# Redesigning an antibody Fv against a DUF424 family protein

The target is a DUF424 family protein from a Candidatus Woesearchaeota archaeon.

Target sequence: MNFIVAQKQGPHGIILIVTDKDLIGHLFSEGNKQLDLTKEFYHGEEKNKEQVKSILGQAQHLHVTGKHAVALGIEQNLIDPKRILWVQQVPHAEVVME

Starting Fv, with heavy (HC) and light (LC) chains each numbered sequentially: VH: EVQLVESGGGLVQPKGSLKLSCAASGFTFSEYIMNWVRQAPGKGLEWVARINTKRKDGVTYYADSVKDRFTISRDDSQSMLYLQMNNLKTEDTAMYYCVRMRNGYWGQGTSVTVSS VL: DIQMTQSPASLSASVGETVTITCRASGNTVGLVAWFQQKQGKSPQLLVYNVDNLADGVPSRFSGSGSGTQYSLKINSLQPEDFGSYYCQHRSYYRSTFGGGTKLEIK

Computed backbone of the complex, before any changes:
């Protein structure tokens, strides 16, 4: 599975946004919850799993969206599996790094 | 200038309780994850507890050695970090540091001695 | 949980020598490895974060390196103020883990 990776400068450091490639360009809504993956925020470069693993530790703020991106974050001990947002069966998580 | 000042240490008997405080200044306290780290006399560093920002619901995590006995908390309006220590054991004897891991800011520490 | 096995536990060296301290992680750290210096009677100070980034004000004679499960702190041209204890650290979402420490003493 490949990912779309965006990197932004935030007030506290690098914001890294990792999204399952097949979700980009879609809007997911469920009740009052929404994941809008049409937004420029999620636009980025395609990277494979190993490329993503090599840069995850650089993030001050990490966004992971999709089953594979969230699973990668959990595998790397960056994402608490008990704190995942689900919208139409799409998982999303954020973590603020120390 | 970032400053972290711990207080509340002292001598306490086993099974006793003690509450440590850390006064923070020189940064926007509410925006940072905060930690307690301890060091027993002549020993290495041991991480004790972490508390996230309010934006992340103030989620807390603890070392296994202190879980269910210690409670980390924060008061963002006063820029204070706390560690409530209950059911203290002699192995809890240590210097306790308030730590902002981001950029590596440590207080001077406050000493806790648990002894009969 | 990721354990950090630090070696050596103690090291004697003379001023001007180059020394290397190592840490082995029990699993993937994602590069969330830091190094701290603690002088006798003082609080620890951050030297290196994210493997190889020097913290502000740290002399360039300090350098970090490593990948996977092996990480090192190198001190070139040892100075009198460098003697003390050194700790590696790994962080995850739910804990920090320190190595056992290395006491660096003057020979």
């Amino acid at each position: 599975m490949n990912f779309i990776v965006a990197q932004k400068q935030g007030p506290h450091g690098i914001i890294l946004i990792v999204t399952d490639k097949d979700l980009i360009g879609h809007l997911f809504s469920e009740g009052n919850k929404q994941l809008d993956l049409t937004k420029e925020f999620y636009h980025g470069e395609e990277k494979n799993k190993e490329q993503v693993k090599s840069i995850l530790g650089q993030a001050q703020h990490l966004h992971v969206t999709g089953k594979h991106a969230v699973a990668l974050g959990i595998e790397q001990n960056l994402i608490d599996p008990k704190r995942i947002l689900w919208v139409q069966q799409v998982p999303h998580a954020e973590v603020v790094m120390e | 200038e970032v400053q972290l000042v711990e207080s509340g240490g002292g001598l306490v008997q086993p099974k006793g309780s003690l509450k440590l405080s850390c006064a923070a200044s020189g940064f926007t306290f509410s925006e940072y994850i905060m930690n307690w780290v301890r060091q027993a006399p002549g020993k290495g560093l041991e991480w004790v507890a972490r508390i996230n920002t309010k934006r992340k619901d103030g989620v807390t995590y603890y070392a296994d050695s202190v879980k269910d006995r210690f409670t980390i908390s924060r008061d963002d309006s006063q820029s204070m970090l706390y560690l409530q220590m209950n059911n203290l054991k002699t192995e809890d004897t240590a210097m306790y540091y308030c730590v902002r891991m981001r950029n590596g800011y440590w207080g001077q520490g406050t000493s806790v001695t648990v002894s009969s | 949980d990721i354990q950090m096995t630090q070696s050596p536990a103690s090291l004697s060296a003379s001023v001007g020598e180059t020394v290397t301290i190592t840490c082995r992680a029990s699993g993937n750290t994602v590069g969330l490895v830091a190094w701290f210096q603690q002088k006798q009677g003082k609080s620890p100070q951050l030297l290196v974060y994210n493997v190889d980034n020097l913290a502000d004000g740290v002399p360039s004679r300090f350098s970090g390196s490593g990948s996977g499960t092996q990480y090192s702190l190198k001190i070139n041209s040892l100075q009198p103020e460098d003697f003390g204890s050194y700790y590696c650290q790994h962080r995850s979402y739910y804990r920090s883990t320190f190595g056992g420490g290395t006491k660096l003493e003057i020979k």

Every structure here, and every gain, loss or tie in binding, is computed rather than measured.

## Candidate 1

HC Asn35Gly with HC Arg102Ile sends predicted binding sharply downward. In the starting design, HC Asn35 hydrogen-bonds to the target's C-terminal Glu98, while HC Arg102 lies against target Gln60 and Glu98 and bonds to the His12 backbone. Both polar side chains go, and the candidate cannot be placed reliably, so we cannot divide the blame.

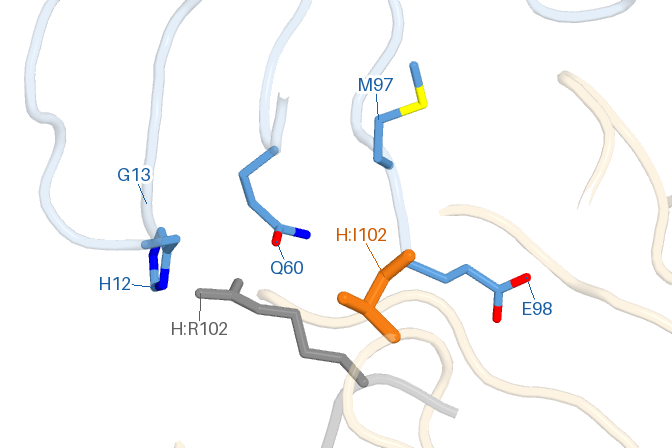
HC Arg102Ile on the earlier pose near target His12, Gln60 and Glu98, with the old side chain gray, the new orange and the target blue. Here and below, any dashes link polar atoms that lie close in one sampled model; the text goes by what most predictions agree on, which may be fewer bonds.

## Candidate 2

For this binder, HC Lys56Ser with LC Arg91Val is predicted to hinder binding. HC Lys56 engages the target's Glu94 backbone and Val96, and LC Arg91 rests on Glu98. Their replacements meet target Gln9 and Pro11, respectively, in a different pose, suggesting a loosened hold on the C-terminal strand.

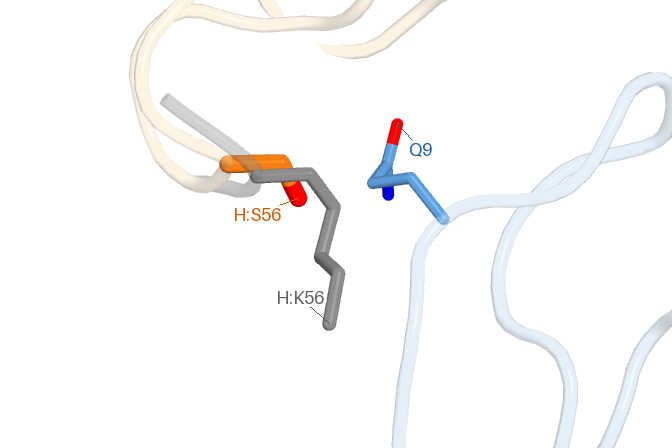
HC Lys56Ser near target Gln9, with the old binder superposed on the new pose.

## Candidate 3

With LC Leu32Arg included, the binder is expected to outbind the starting design. This CDR-L1 leucine touches only target Gly57. Arginine keeps that contact, reaches Leu78 and Met97, and hydrogen-bonds to the Gly57 and Glu98 backbones. Its length and hydrogen-bond donors apparently outweigh some lost HC packing on target His12 and Val96. This becomes the current lead.

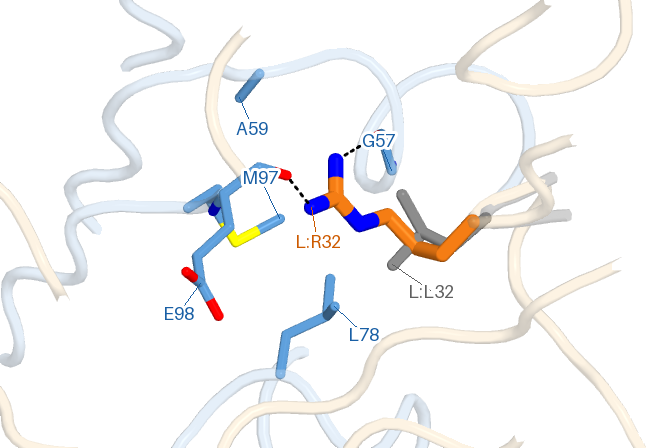
LC Leu32Arg among target Gly57, Leu78, Met97 and Glu98.

## Candidate 4

Once HC Asn35Gln and LC Arg32Leu are in the sequence, predicted affinity is far lower, and no dependable pose emerges. The reversion gives up the arginine's backbone bonds, yet the starting design docks with that same leucine. This implicates HC Gln35, whose extra methylene may spoil the hydrogen bond to target Glu98.

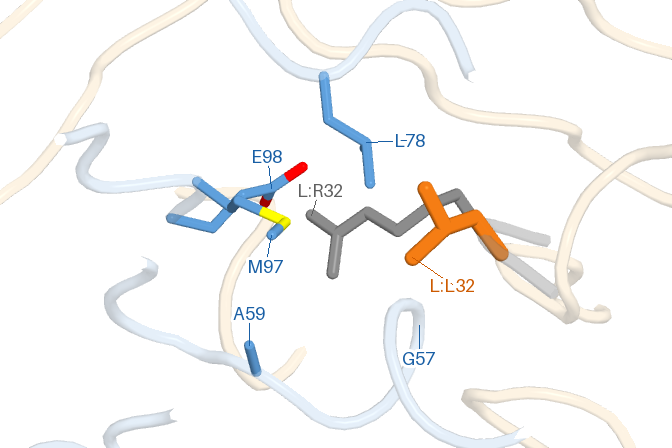
LC Arg32Leu beside target Gly57, Leu78, Met97 and Glu98.

## Candidate 5

Introduced together, HC Ile33Gln and LC Tyr94Trp are a large setback for modelled binding. HC Ile33 sits against target Glu98, whereas LC Tyr94 only grazes Asn77. Either lost nonpolar packing or the bulkier indole could be responsible; the complex is too uncertain to tell.

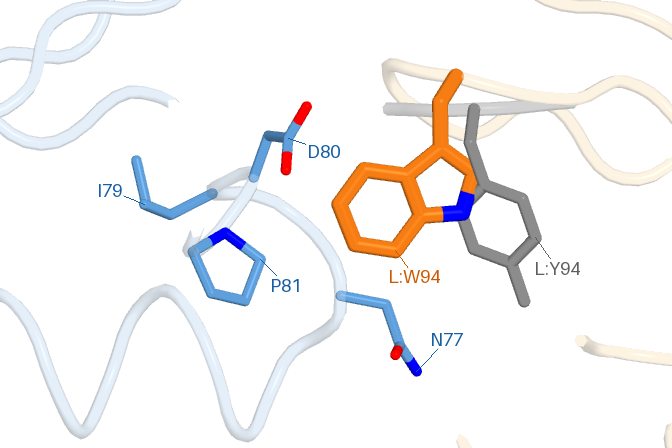
LC Tyr94Trp near target Asn77, Ile79, Asp80 and Pro81.

## Candidate 6

HC Ile33Pro alone moves predicted binding downward. Both residues lean on target Glu98, so the contacts do not explain the drop. Proline restricts the backbone and lacks an amide hydrogen, which might distort CDR-H1.

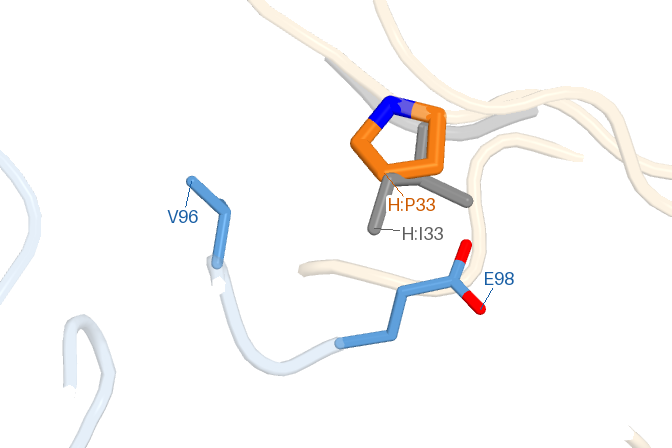
HC Ile33Pro beside target Val96 and Glu98.

## Candidate 7

For this binder, HC Asp57Glu with LC Tyr94Leu is computed to be roughly binding-neutral. HC Asp57's salt bridge to target Arg83 disappears, as does LC Tyr94's faint touch on Asn77, while HC Arg102 gains packing on His12. The bridge seems dispensable or compensated. The current lead stays as it is.

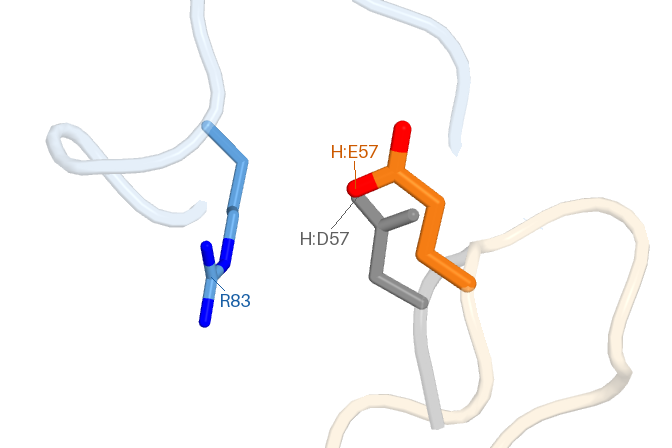
HC Asp57Glu near target Arg83.

## Candidate 8

As long as it carries HC Tyr32Phe and HC Ile33Arg, the binder is expected to fall far short of the current lead. Phenylalanine lacks the hydroxyl that probably makes HC Tyr32's hydrogen bond to target His12, and arginine may be too long for the space beside Glu98. There is no trustworthy pose to check either idea.

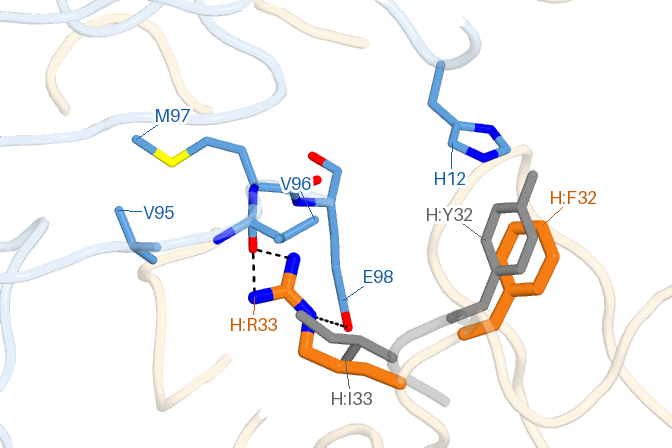
HC Tyr32Phe and HC Ile33Arg near target His12 and Val95 through Glu98.

## Candidate 9

Once LC Val30Asn and LC Arg91Val are in place, computed affinity is much lower. LC Asn30 stays against target Gln76 and adds a bond to its backbone. LC Val91, however, scarcely reaches Glu98, where arginine both packs and bonds to the backbone. LC Tyr93 also loses its main-chain bond to target Asn77. Shortening LC residue 91 is the likelier cause, though it is not isolated.

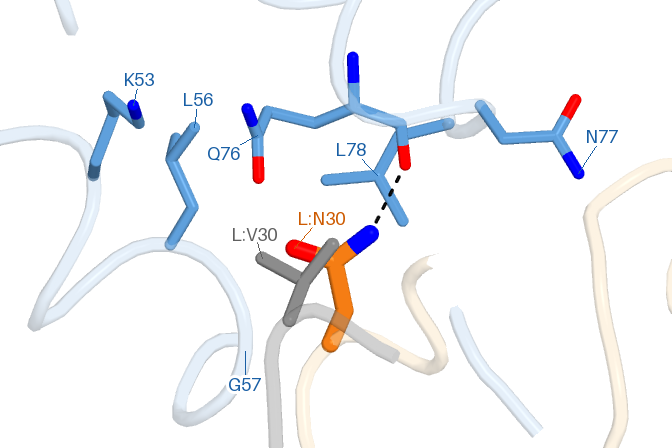
LC Val30Asn near target Gly57, Gln76 and Leu78.

## Candidate 10

Introducing HC Val59Ala and LC Arg32Lys is a predicted setback. The alanine still contacts target Arg83. The lysine keeps the Glu98 backbone bond but loses the bond to Gly57 and the packing on Leu78 and Met97, and LC Arg91 lets go of Glu98. Positive charge alone may not substitute for the broad guanidinium group.

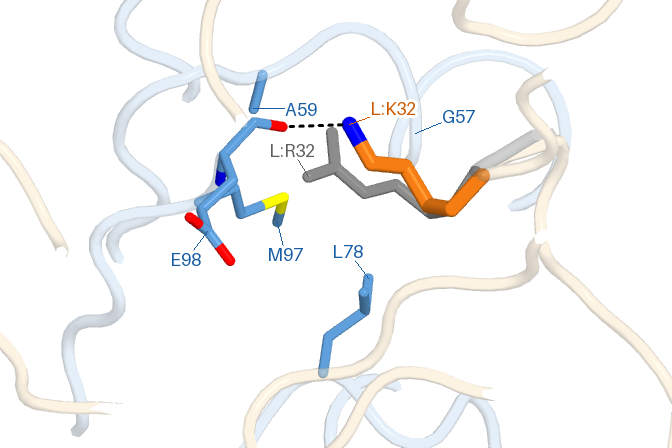
LC Arg32Lys among target Gly57, Leu78, Met97 and Glu98.

## Candidate 11

With HC Arg102Ala and LC Tyr93Glu, predicted binding heads steeply downward. Alanine loses target His12 and Gln60 and hardly reaches Glu98. LC Tyr93 lies along the target's Asn77 to Asp80 loop; glutamate gives up most of that coverage and, despite bonding to the Asp80 backbone, brings two negative charges together. Both replacements plausibly hurt.

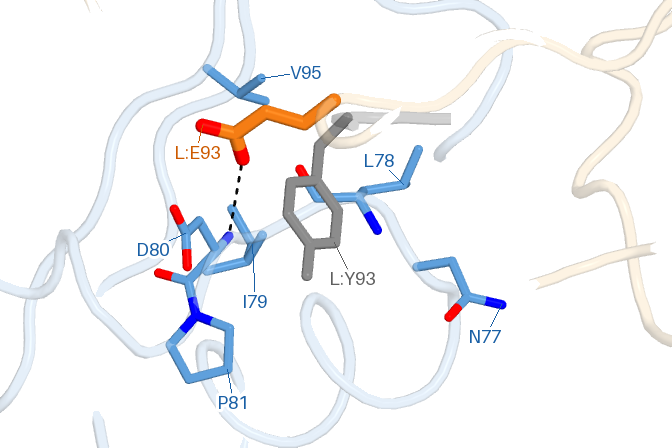
LC Tyr93Glu beside target Asn77 through Pro81 and Val95.

## Candidate 12

For this binder, HC Arg50Tyr with LC Asn28Asp is predicted to help binding. LC residue 28 trades a hydrogen bond to target Gln76 for a salt bridge with Lys53, on a helix. HC residue 50 gives up its bridge to Glu98 and now just brushes the target, while HC Met101 gains a main-chain bond to Glu98. HC Arg55 also loses its bridge to Glu94. Either replacement could drive the gain, and both enter the current lead.

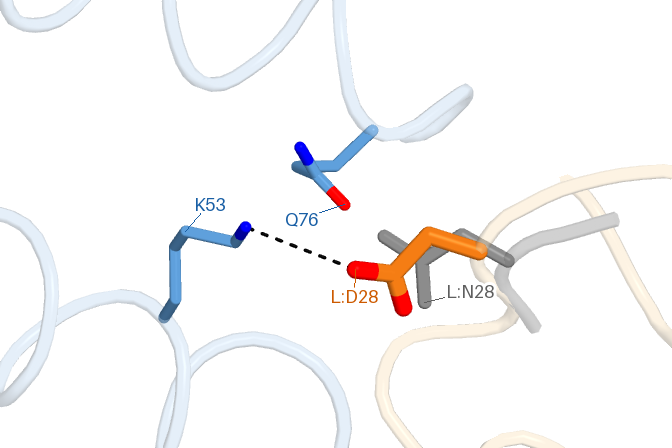
LC Asn28Asp near target Lys53 and Gln76.

## Candidate 13

With HC Arg55Ser and HC Lys56Gln included, the binder is expected to outbind the current lead. HC Arg55 has no stable contact left to lose, and serine only skims target Val96. HC Gln56 forfeits lysine's salt bridge to Glu94 but bonds to the Glu94 and Val96 backbones, lies against Val95 and Val96, and reaches Arg83 through its own main chain. HC Asn52 also bonds to the Val96 backbone. An amide, both donor and acceptor, seems well suited to this target strand. Both replacements carry forward.

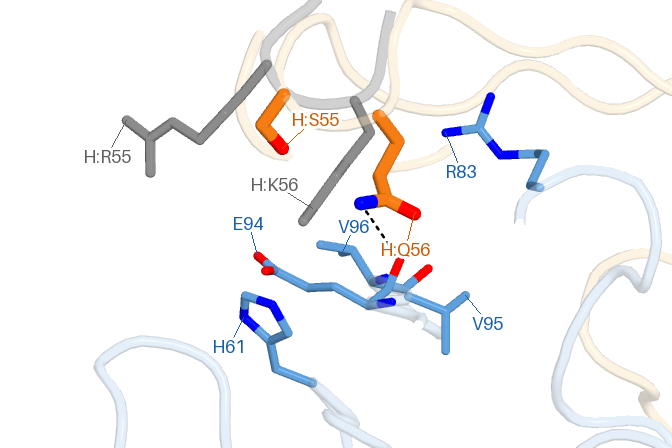
HC Arg55Ser and HC Lys56Gln near target Arg83 and Glu94 through Val96.

## Candidate 14

Once HC Tyr32Arg and HC Val59Tyr are in the sequence, modelled affinity is lower. HC Arg32 makes only glancing contact with target His12, where tyrosine packs and hydrogen-bonds. HC Tyr59 still meets Arg83, but nearby HC Asn52 and Gln56 lose their bonds to Val96 and Arg83, respectively, perhaps because the larger ring nudges CDR-H2.

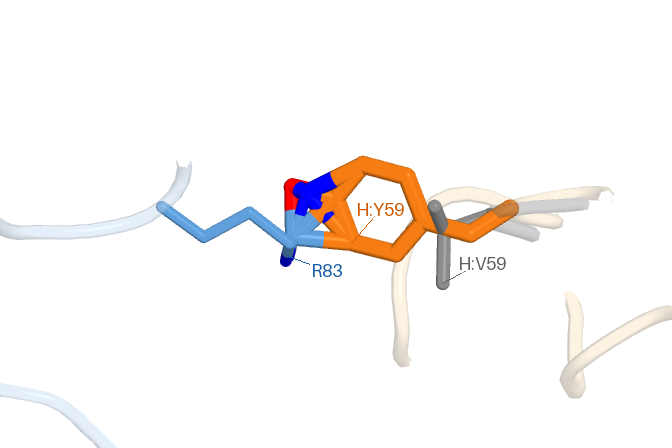
HC Val59Tyr beside target Arg83.

## Candidate 15

Introduced into the current lead, HC Ile33Leu and HC Gln56Ser set predicted binding back. Isoleucine now spans target Val96, Met97 and Glu98, and leucine misses Met97. Serine appears too short to reproduce glutamine's bonds along the strand. Each replacement sheds contacts, so neither takes sole blame.

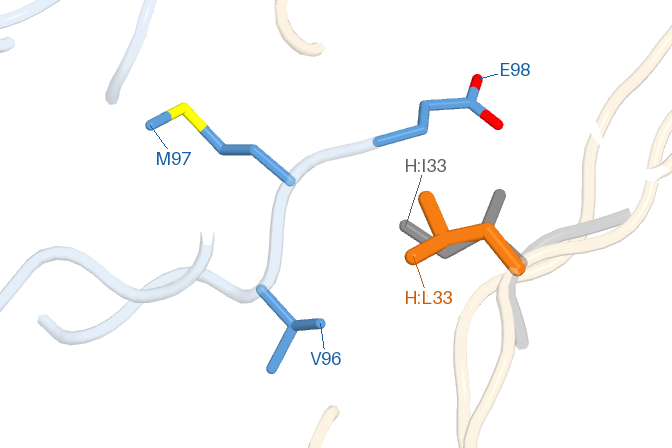
HC Ile33Leu against target Val96, Met97 and Glu98.

## Candidate 16

HC Ile33Arg with LC Ser92Leu drives computed binding sharply downward, leaving no credible placement. LC Ser92 sits against target Asn77, where leucine could crowd the loop. Still, both candidates with HC Arg33 fare alike, suggesting that a long, charged residue fits poorly against target Val96 through Glu98.

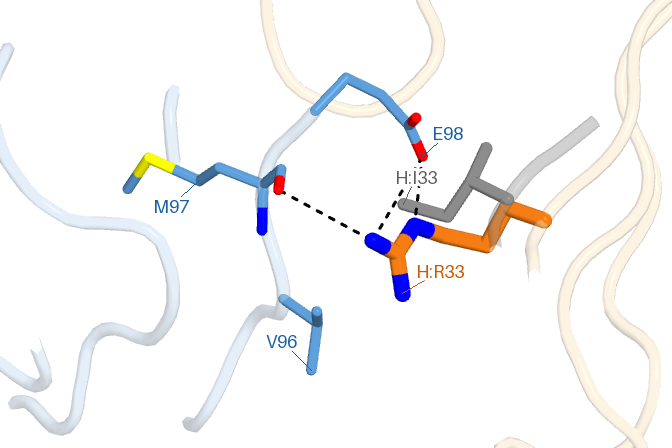
HC Ile33Arg near target Val96, Met97 and Glu98.

## Candidate 17

For this binder, HC Tyr50Arg with LC Arg91Ile is predicted to hinder binding severely. HC Arg50 regains its salt bridge to target Glu98, while LC Ile91 touches Glu98 without arginine's backbone bond. CDR-H1 also loses packing on target His12 and Val96. The restored bridge evidently cannot cover these losses.

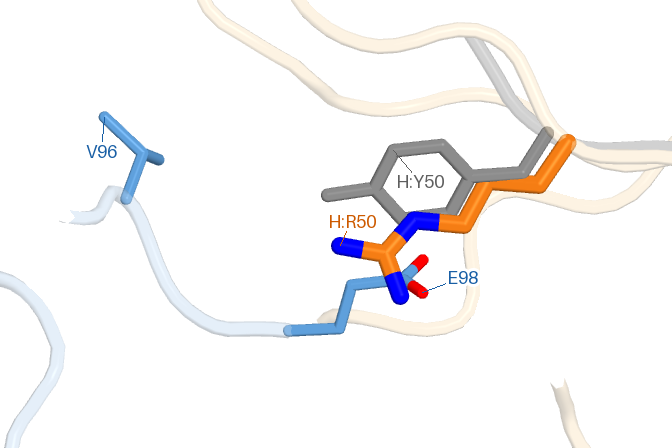
HC Tyr50Arg near target Val96 and Glu98.

## Candidate 18

With HC Arg102Met included, the binder is expected to track the current lead closely. Methionine preserves the packing on target Gln60 and Glu98 but drops the bonds to the Met97 and Glu98 backbones, while LC Arg32 picks up one to Glu98. Length may matter more here than charge. The replacement is not kept.

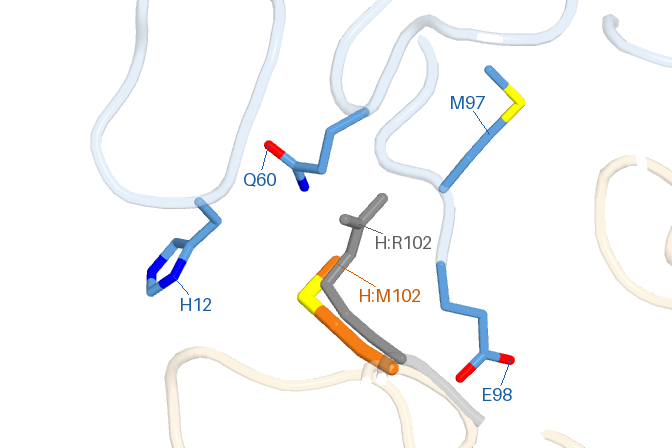
HC Arg102Met among target His12, Gln60, Met97 and Glu98.

## The final design and what the target favors

The best design is candidate 13, which carries LC Leu32Arg, LC Asn28Asp, HC Arg50Tyr, HC Arg55Ser and HC Lys56Gln. It is predicted to bind far better than the start, with a confidently modelled interface.

Final sequence: VH: EVQLVESGGGLVQPKGSLKLSCAASGFTFSEYIMNWVRQAPGKGLEWVAYINTKSQDGVTYYADSVKDRFTISRDDSQSMLYLQMNNLKTEDTAMYYCVRMRNGYWGQGTSVTVSS VL: DIQMTQSPASLSASVGETVTITCRASGDTVGRVAWFQQKQGKSPQLLVYNVDNLADGVPSRFSGSGSGTQYSLKINSLQPEDFGSYYCQHRSYYRSTFGGGTKLEIK

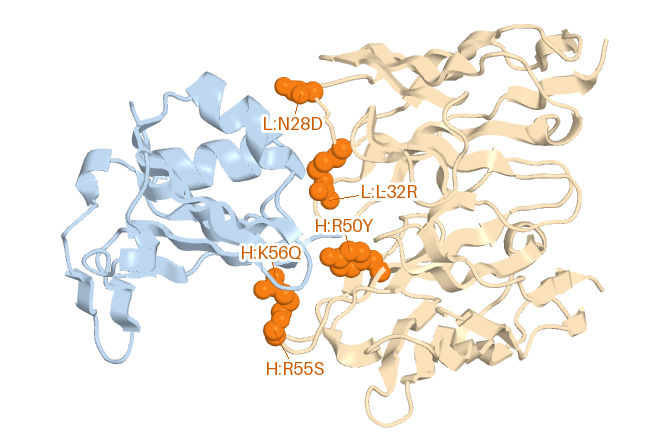
The final complex, with the target pale blue, the binder pale orange and the replaced side chains as orange spheres.

The predictions favor a binder that surrounds the target's C-terminal stretch, Glu94 to Glu98, and hydrogen-bonds to its backbone. That means arginine at LC 32 and probably LC 91, glutamine at HC 56, the shorter asparagine at HC 35, and isoleucine at HC 33. At HC 102, either arginine or methionine supplies the packing.

Around this core, the favored design sets LC Tyr93 along the target's Asn77 to Asp80 loop, HC Tyr32 against His12, and LC Asp28 opposite Lys53, although each preference is inferred from paired replacements.

The predictions argue against proline or long polar residues at HC 33, branched aliphatic residues at LC 91, and an acid facing target Asp80. Salt bridges need not be preserved for their own sake: those to target Glu94 and Glu98 both disappear in candidates whose predicted binding improves.